Nanobody substitutions against a Thermotogota esterase

The target is a lysophospholipase L1-like esterase from Thermotogota.

Target sequence: MNTVVCIGDSITYGRVGVSYFEMLKSEFGGKYRFINSGINGNLSYDVLKRIDGVTSLKPDIAVLLVGTNDVWATYSEKTMKAYIRKNRLPERPSKESYARNFAEILQRLKTASIAHIGVMSLPLITEEPEHILFKRSVEYSELIKKITSQMDLCYIDLNERQRDYLTKNKKSPSSGREVSWEFTLRIIFKHILLRKSWDALSQENGFLLTVDHVHQNSTGAALIKDCASEFLKRL

Starting nanobody, numbered sequentially along the chain: QLQLVESGGGLVQAGGSMRLSCAASGFTGNYIMGWHRQAPGKQRELVAKIYKSTTVYDDSVKGRFTISRDNTKNTVYLQMNSLKVEDTAVYYCAASEIRRGYYDYYWGQGTQVTVSS

This is the structural model for those sequences.
Amino acid sequence: MNTVVCIGDSITYGRVGVSYFEMLKSEFGGKYRFINSGINGNLSYDVLKRIDGVTSLKPDIAVLLVGTNDVWATYSEKTMKAYIRKNRLPERPSKESYARNFAEILQRLKTASIAHIGVMSLPLITEEPEHILFKRSVEYSELIKKITSQMDLCYIDLNERQRDYLTKNKKSPSSGREVSWEFTLRIIFKHILLRKSWDALSQENGFLLTVDHVHQNSTGAALIKDCASEFLKRL
Amino acid sequence: QLQLVESGGGLVQAGGSMRLSCAASGFTGNYIMGWHRQAPGKQRELVAKIYKSTTVYDDSVKGRFTISRDNTKNTVYLQMNSLKVEDTAVYYCAASEIRRGYYDYYWGQGTQVTVSS
């Protein structure tokens, strides 16, 4: 049975929010063995540091989704300093450092004996097209598309898919929703302490795709799963 | 090293009382503490949780059990009153350590509580 490794961060790890990985595993569990290589809080640098450990598992297929934390780090000096400290980063995260780390990750995957490599663009950050994090999630996704194409690897257009969904389904502007780690912390506490489902929390706060601007509700997770599923079906 | 150590279990007659303790060490972030229990052949179920002054109880124990926390000792307590035979289970201390947009869940080894009729 061929092995699929999904490489990424908390969105792939799948404990906060609805797990696209579990949806994908449920759809293909009779055909593929799935390995979850998501690690909470990972930036491209963190994935690069551990990529040899991942390729040593000798997966037949790899699906890569990394960069949401790289974008989030650029939000403010507070977030930048927090990521540098906690992840022991050697430099300030930037589009340039992401490009270097991301290209090296792809090179390591390409030179491993992995038959098929799918490279996802980023899910949206916030659901407000004018928000700087939304714009940067698009900008970094364009960079992913460019680098992936230059290296002759399969680009999976997740960012485009989520943007299309948002455009077709958003009914009114969001108002006053906090964009912060503190907001995410409160969502997690409500889920764990008060036992509210991720979708209930998402609905309470008026999100279409996420529970906290980043982690996915059932709709957002399904779009990620569908993108990965389409890639796997073409193999 | 993150560690949860339960104590206080044992045998008690129905209608009696018992107090469980759980000492926590190595936790550095925000964390929610609580108790779960597992009767033979059943799934582990929530008993109570506490974070700061907020408490949550399963309906089956409301009014009979009280969870409390001593922050100076990093210890959580479960006072169990009016015990019933159906309260017989292994009681597990649990902690959810919440960090930067994610969380991990930790369990103690468990302590047996047996309620005799």

All structures and effects here come from computation, and none is measured in an experiment.

Step 1. T54I and R99H together are predicted to improve binding over the starting nanobody. I54 keeps the threonine's contact with target L193, and a fully nonpolar side chain plausibly suits that leucine better. H99 grazes target L185 and I188, where R99 has no lasting contact. Binder D58 gains a salt bridge to target R195, while the G101 backbone loses its hydrogen bond to target H215. Both substitutions are kept, and this design becomes the reference.

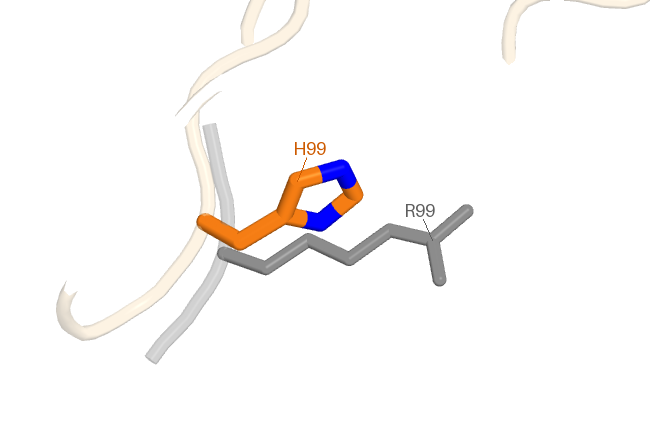
R99H, with the old side chain gray and the new one orange; target residues, blue in the close-ups, are too distant to appear here. The close-ups each come from a single predicted structure, whose polar contacts are dashed; the text counts only contacts that most of the models share.

Step 2. With N30F, Y51I, I98K and G101S, the modelled interaction gets much weaker, and no reliable pose emerges. In the reference, I98 sits among target L185, I188, F189 and I192. Burying a lysine's charge there is a likely cost, though the other substitutions may contribute. The reference stands.

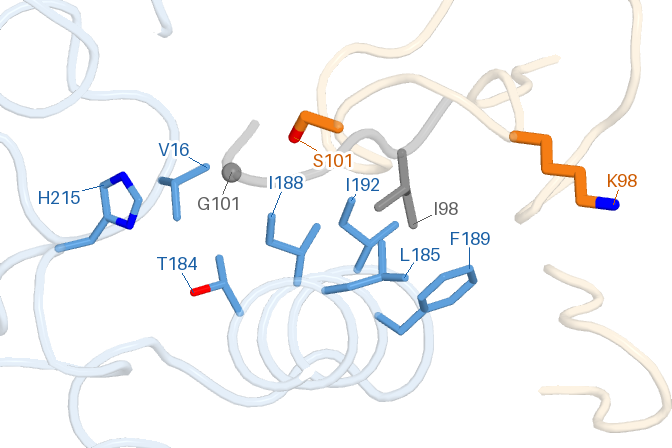
I98K and G101S overlaid on the earlier pose, near target V16, I188, F189 and H215.

Step 3. I32Y with R100V is far inferior by the score and is dropped. The variant cannot be placed with confidence. Tyrosine may be too large for the space I32 fills against target F189, I192 and L193, and valine cannot reproduce the salt bridge from R100 to target E182.

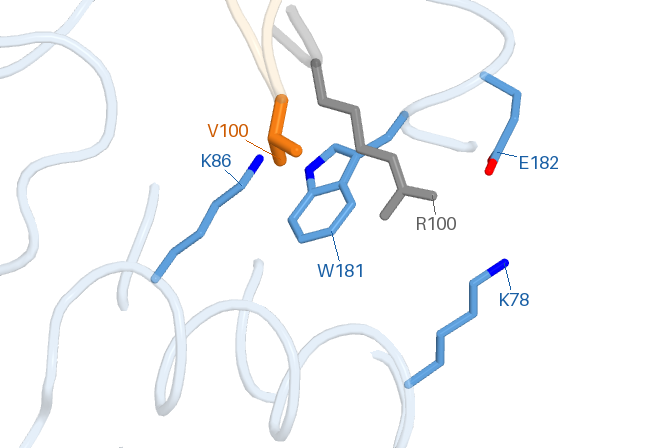
R100V overlaid on the earlier pose, with target K78, K86, W181 and E182.

Step 4. K52G, S96A, I98L and R100G are predicted to impair binding and are not kept. Position 52 stays out of contact and A96 still meets target I192, but L98 retains only L185 of the target's hydrophobic cluster. G100 gives up the bridge to target E182 and most contact with target W181. Binder Y103 and D104 also lose their polar bonds to target R15. Thinner packing may account for the decline.

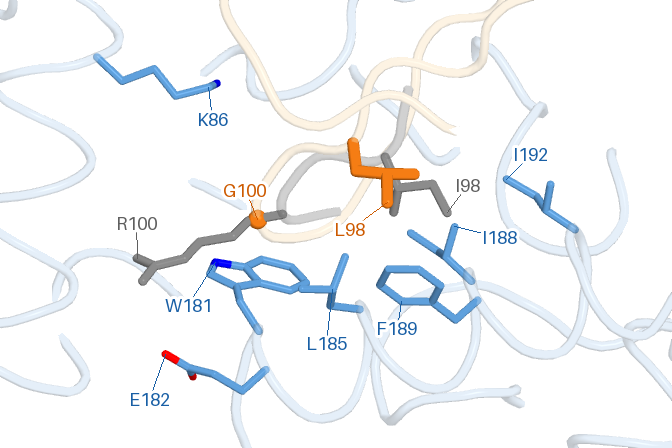
I98L and R100G beside target W181, E182, L185, I188, F189 and I192.

Step 5. The combination Y51G, S96A, I98L and R100D is predicted to be very harmful, leaving the reference in place. There is no dependable pose to inspect. Glycine removes the ring that lies against target F189 and L193, which may be costly when I98 also changes.

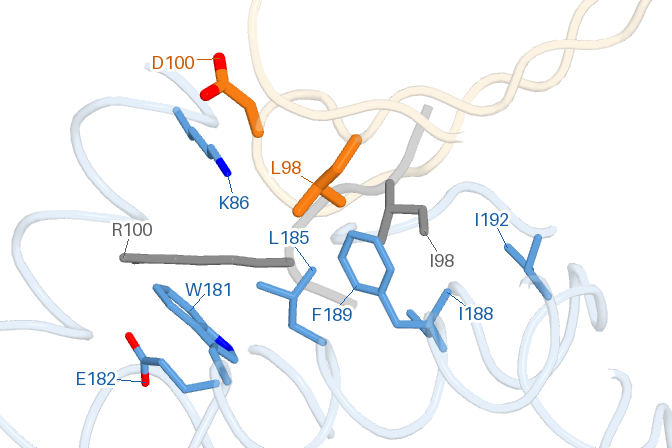
I98L and R100D overlaid on the earlier pose, near target W181, E182, L185 and F189.

Step 6. R100D with Y105L is superior by the score and becomes the reference. D100 still rests on target W181, and L105 brushes target R15 as the tyrosine does. The arginine's possible repulsion from target K78 disappears, but its salt bridge to target E182 gives way to a like-charge pairing. Target R15 also loses its hydrogen bond with binder Y103 and salt bridge with binder D104. These contacts do not readily explain the gain.

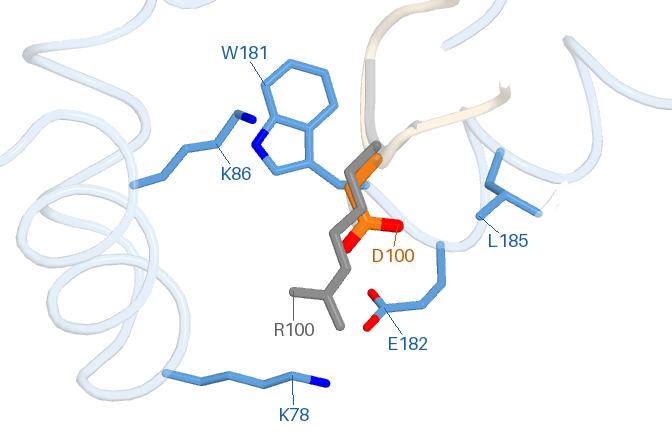
R100D among target K78, K86, W181, E182 and L185.

Step 7. Y51G and I98L make the modelled interaction much weaker and are discarded. The pose is uncertain. In the reference, Y51 and I98 both contact target F189, so, as in step 5, changing them together may leave that patch poorly covered.

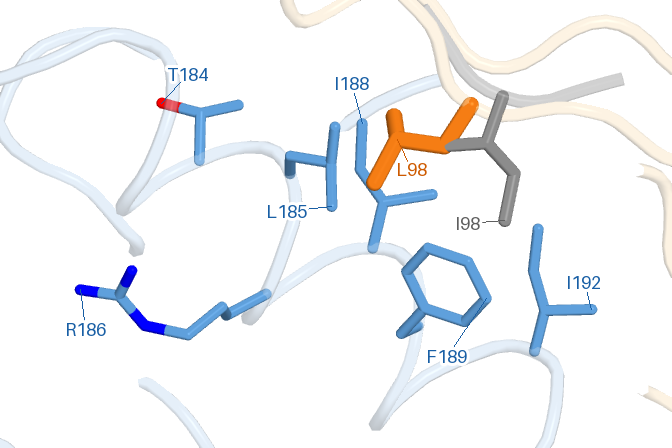
I98L overlaid on the earlier pose, with target L185, I188, F189 and I192.

Step 8. K49W plus Y103V is predicted to impair binding severely, with no trustworthy pose, and is set aside. In the reference, K49 hydrogen-bonds to the backbone of target I192, and Y103 lies against target R15, V16, I188 and I192. Tryptophan probably cannot reproduce that bond, and valine offers less reach than tyrosine. Either could be responsible.

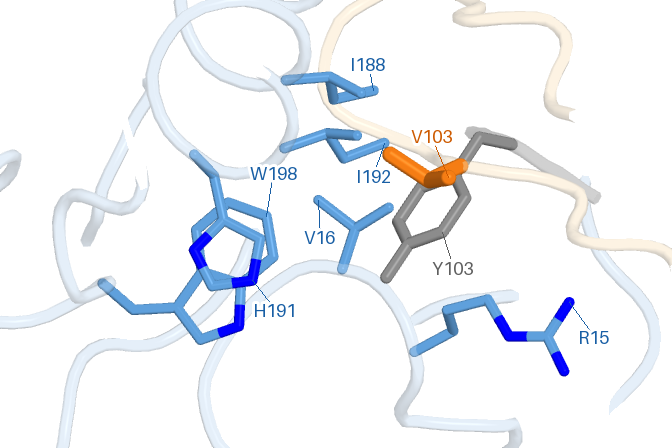
Y103V overlaid on the earlier pose, near target R15, V16, I188 and I192.

Step 9. N30D, I32T, I54V and Y103W give a design far inferior by the score, so the reference holds. The nanobody shifts, and its positions 30, 32 and 54 leave the patch formed by target F189, I192 and L193. W103 lands elsewhere, pairing backbones with target N36 and touching target I39, R50 and L57, among others. More polar residues at 30 and 32, or the larger ring, may disfavor the original site.

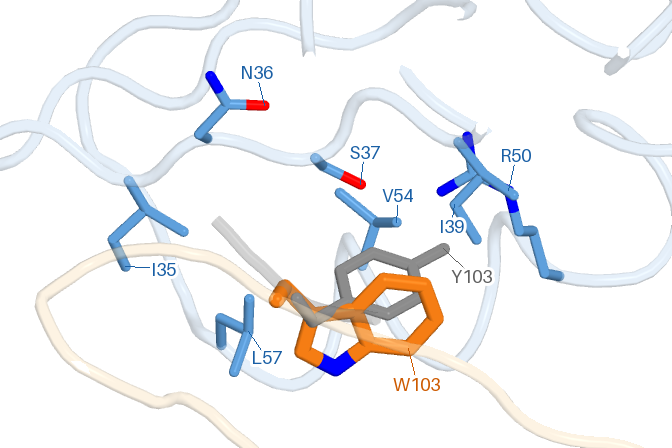
Y103W with the old binder overlaid on the new pose, near target N36, I39, R50 and L57.

Step 10. For I54F with Y103N, the prediction is strongly harmful, and neither is retained. No pose is reliable. Small, polar asparagine seems a poor replacement for a ring against target V16, I188 and I192, although phenylalanine could also crowd target L193.

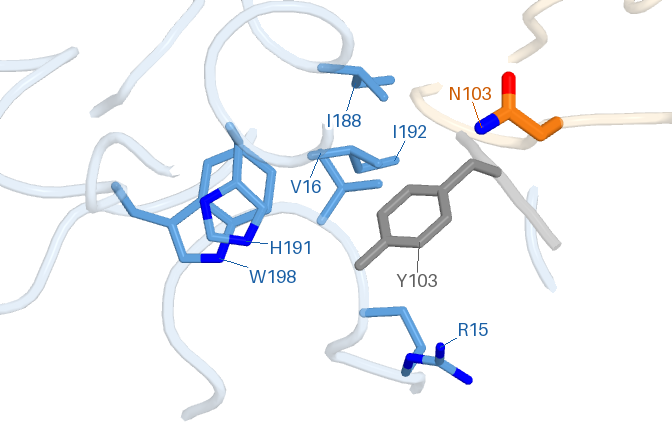
Y103N beside target R15, V16, I188 and I192.

Step 11. Y51F and I98L leave the score about level, and the reference is unchanged. F51 keeps target F189 but loses target L193, while L98 trades target I188, F189 and I192 for L185. Leucine is thus tolerable here, suggesting that it does not by itself explain steps 4, 5 and 7.

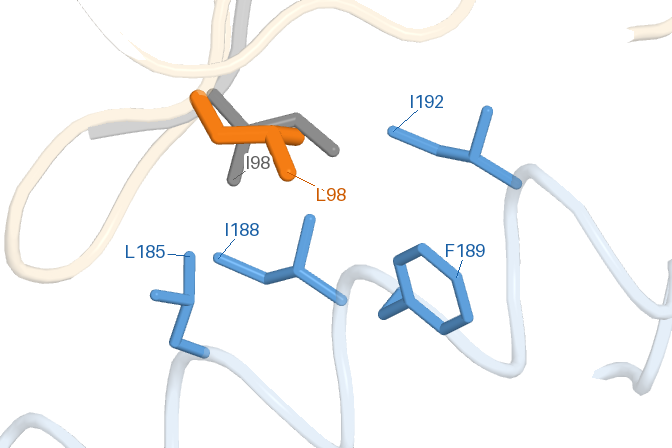
I98L with target L185, I188, F189 and I192.

Step 12. After H99F and G101I, the modelled interaction is far weaker, and the pair is dropped. The model settles on no convincing pose. In the reference, H99 only skims target L185 and I188, and G101 lies lightly against target V16, W181, T184, I188 and H215. A side chain at 101 may clash or restrict the loop, which would also fit step 2.

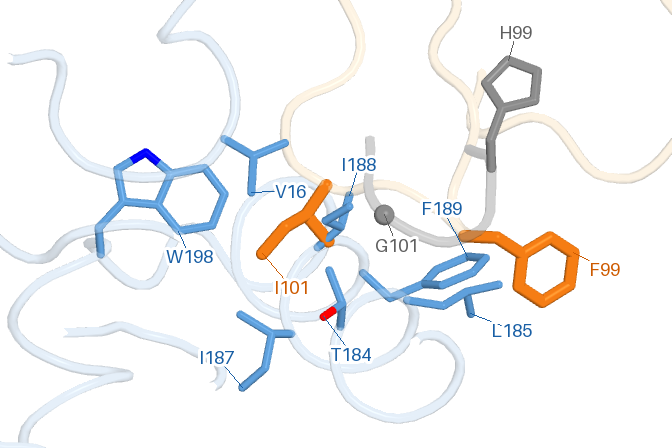
G101I and H99F overlaid on the earlier pose, near target V16, T184, L185 and I188.

Step 13. I32V with L105E is predicted to be harmless but offers no gain, so it is not adopted. The shorter valine holds target F189 and I192 while losing target L193. E105, like the leucine, only grazes target R15, forming no salt bridge despite its opposite charge.

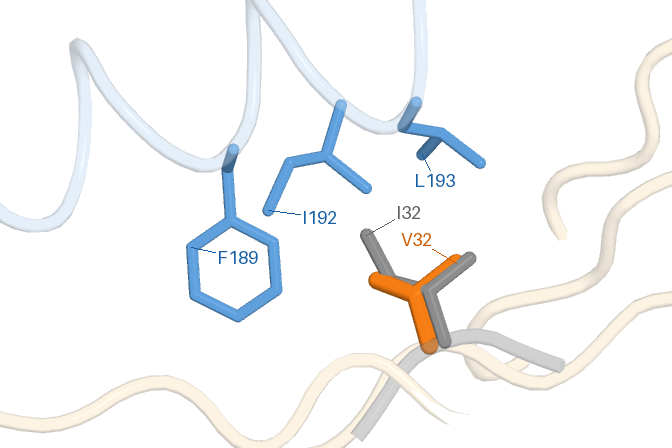
I32V beside target F189, I192 and L193.

Step 14. N30I, Y31I, Y51G and K52G are predicted to be helpful and form the new reference. Position 30 moves from target F189 to target L185, a natural partner for isoleucine, while position 31 stays out of contact. G51 keeps only faint contact with target F189 and L193, and G52 now brushes that phenylalanine. Binder Y103 regains its backbone hydrogen bond to target R15, and binder D58 loses its bridge to target R195. The Y51 ring is dispensable here, perhaps because I98 remains and I30 adds packing, but no substitution can be credited alone.

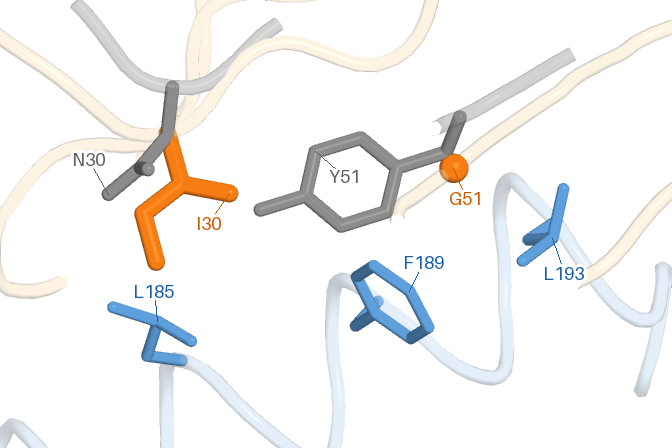
Y51G and N30I with target L185, F189 and L193.

Step 15. I32V and Y103L are predicted to impair binding greatly and are rejected. The pose is unresolved. Since I32V is tolerated in step 13, albeit in another background, Y103L is the likelier cause. Leucine may not match the flat ring's fit against target R15, V16, I188 and I192.

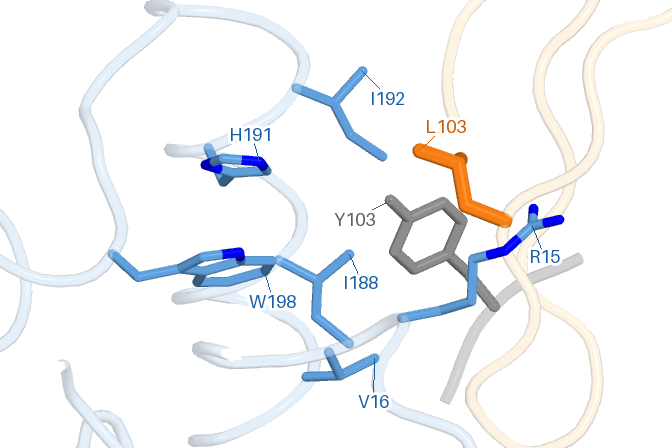
Y103L near target R15, V16, I188 and I192.

Step 16. With S96A and L105I, the modelled interaction is essentially unchanged, and the reference stays. Alanine meets target I192 as serine does, so the hydroxyl appears unnecessary. I105 touches target R15 more lightly than L105, at no evident cost.

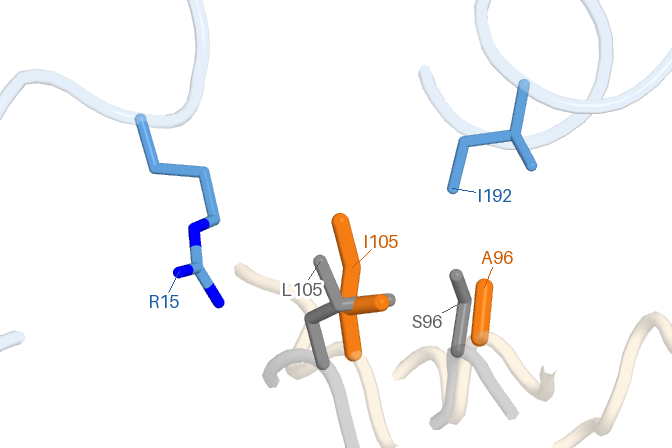
S96A and L105I with target R15 and I192.

The best design is that of step 14, carrying N30I, Y31I, Y51G, K52G, T54I, R99H, R100D and Y105L. It is far superior to the start by the score, and its interface is predicted with moderate confidence.

Final sequence: QLQLVESGGGLVQAGGSMRLSCAASGFTGIIIMGWHRQAPGKQRELVAKIGGSITVYDDSVKGRFTISRDNTKNTVYLQMNSLKVEDTAVYYCAASEIHDGYYDLYWGQGTQVTVSS

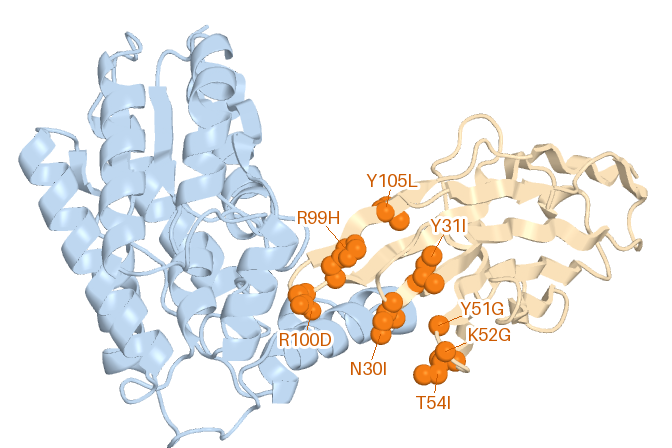
The final complex, with the target pale blue, the binder pale orange and side chains that differ from the start as orange spheres.

The predictions favor a binder that covers the target's helical hydrophobic patch of L185, I188, F189, I192 and L193 with aliphatic side chains, here binder I30, I32, I54, V56 and I98. They also favor tyrosine at 103, spanning that patch and target R15 and V16, and glycine at 101, whose backbone bonds to target H215 in the final model. Around this core, binder K49 hydrogen-bonds to the backbone of target I192, Y102 to target K86, and D100 rests on target W181. Binder position 96 accepts serine or alanine, and 105 tolerates varied chemistry.

The predictions disfavor replacing binder Y103 or G101, putting a charge at 98, tyrosine or threonine at 32 or tryptophan at 49, and pairing Y51G with I98L. All these warnings rest on combined substitutions. Salt bridges appear expendable, so well-fitted nonpolar packing is the better guide for this site.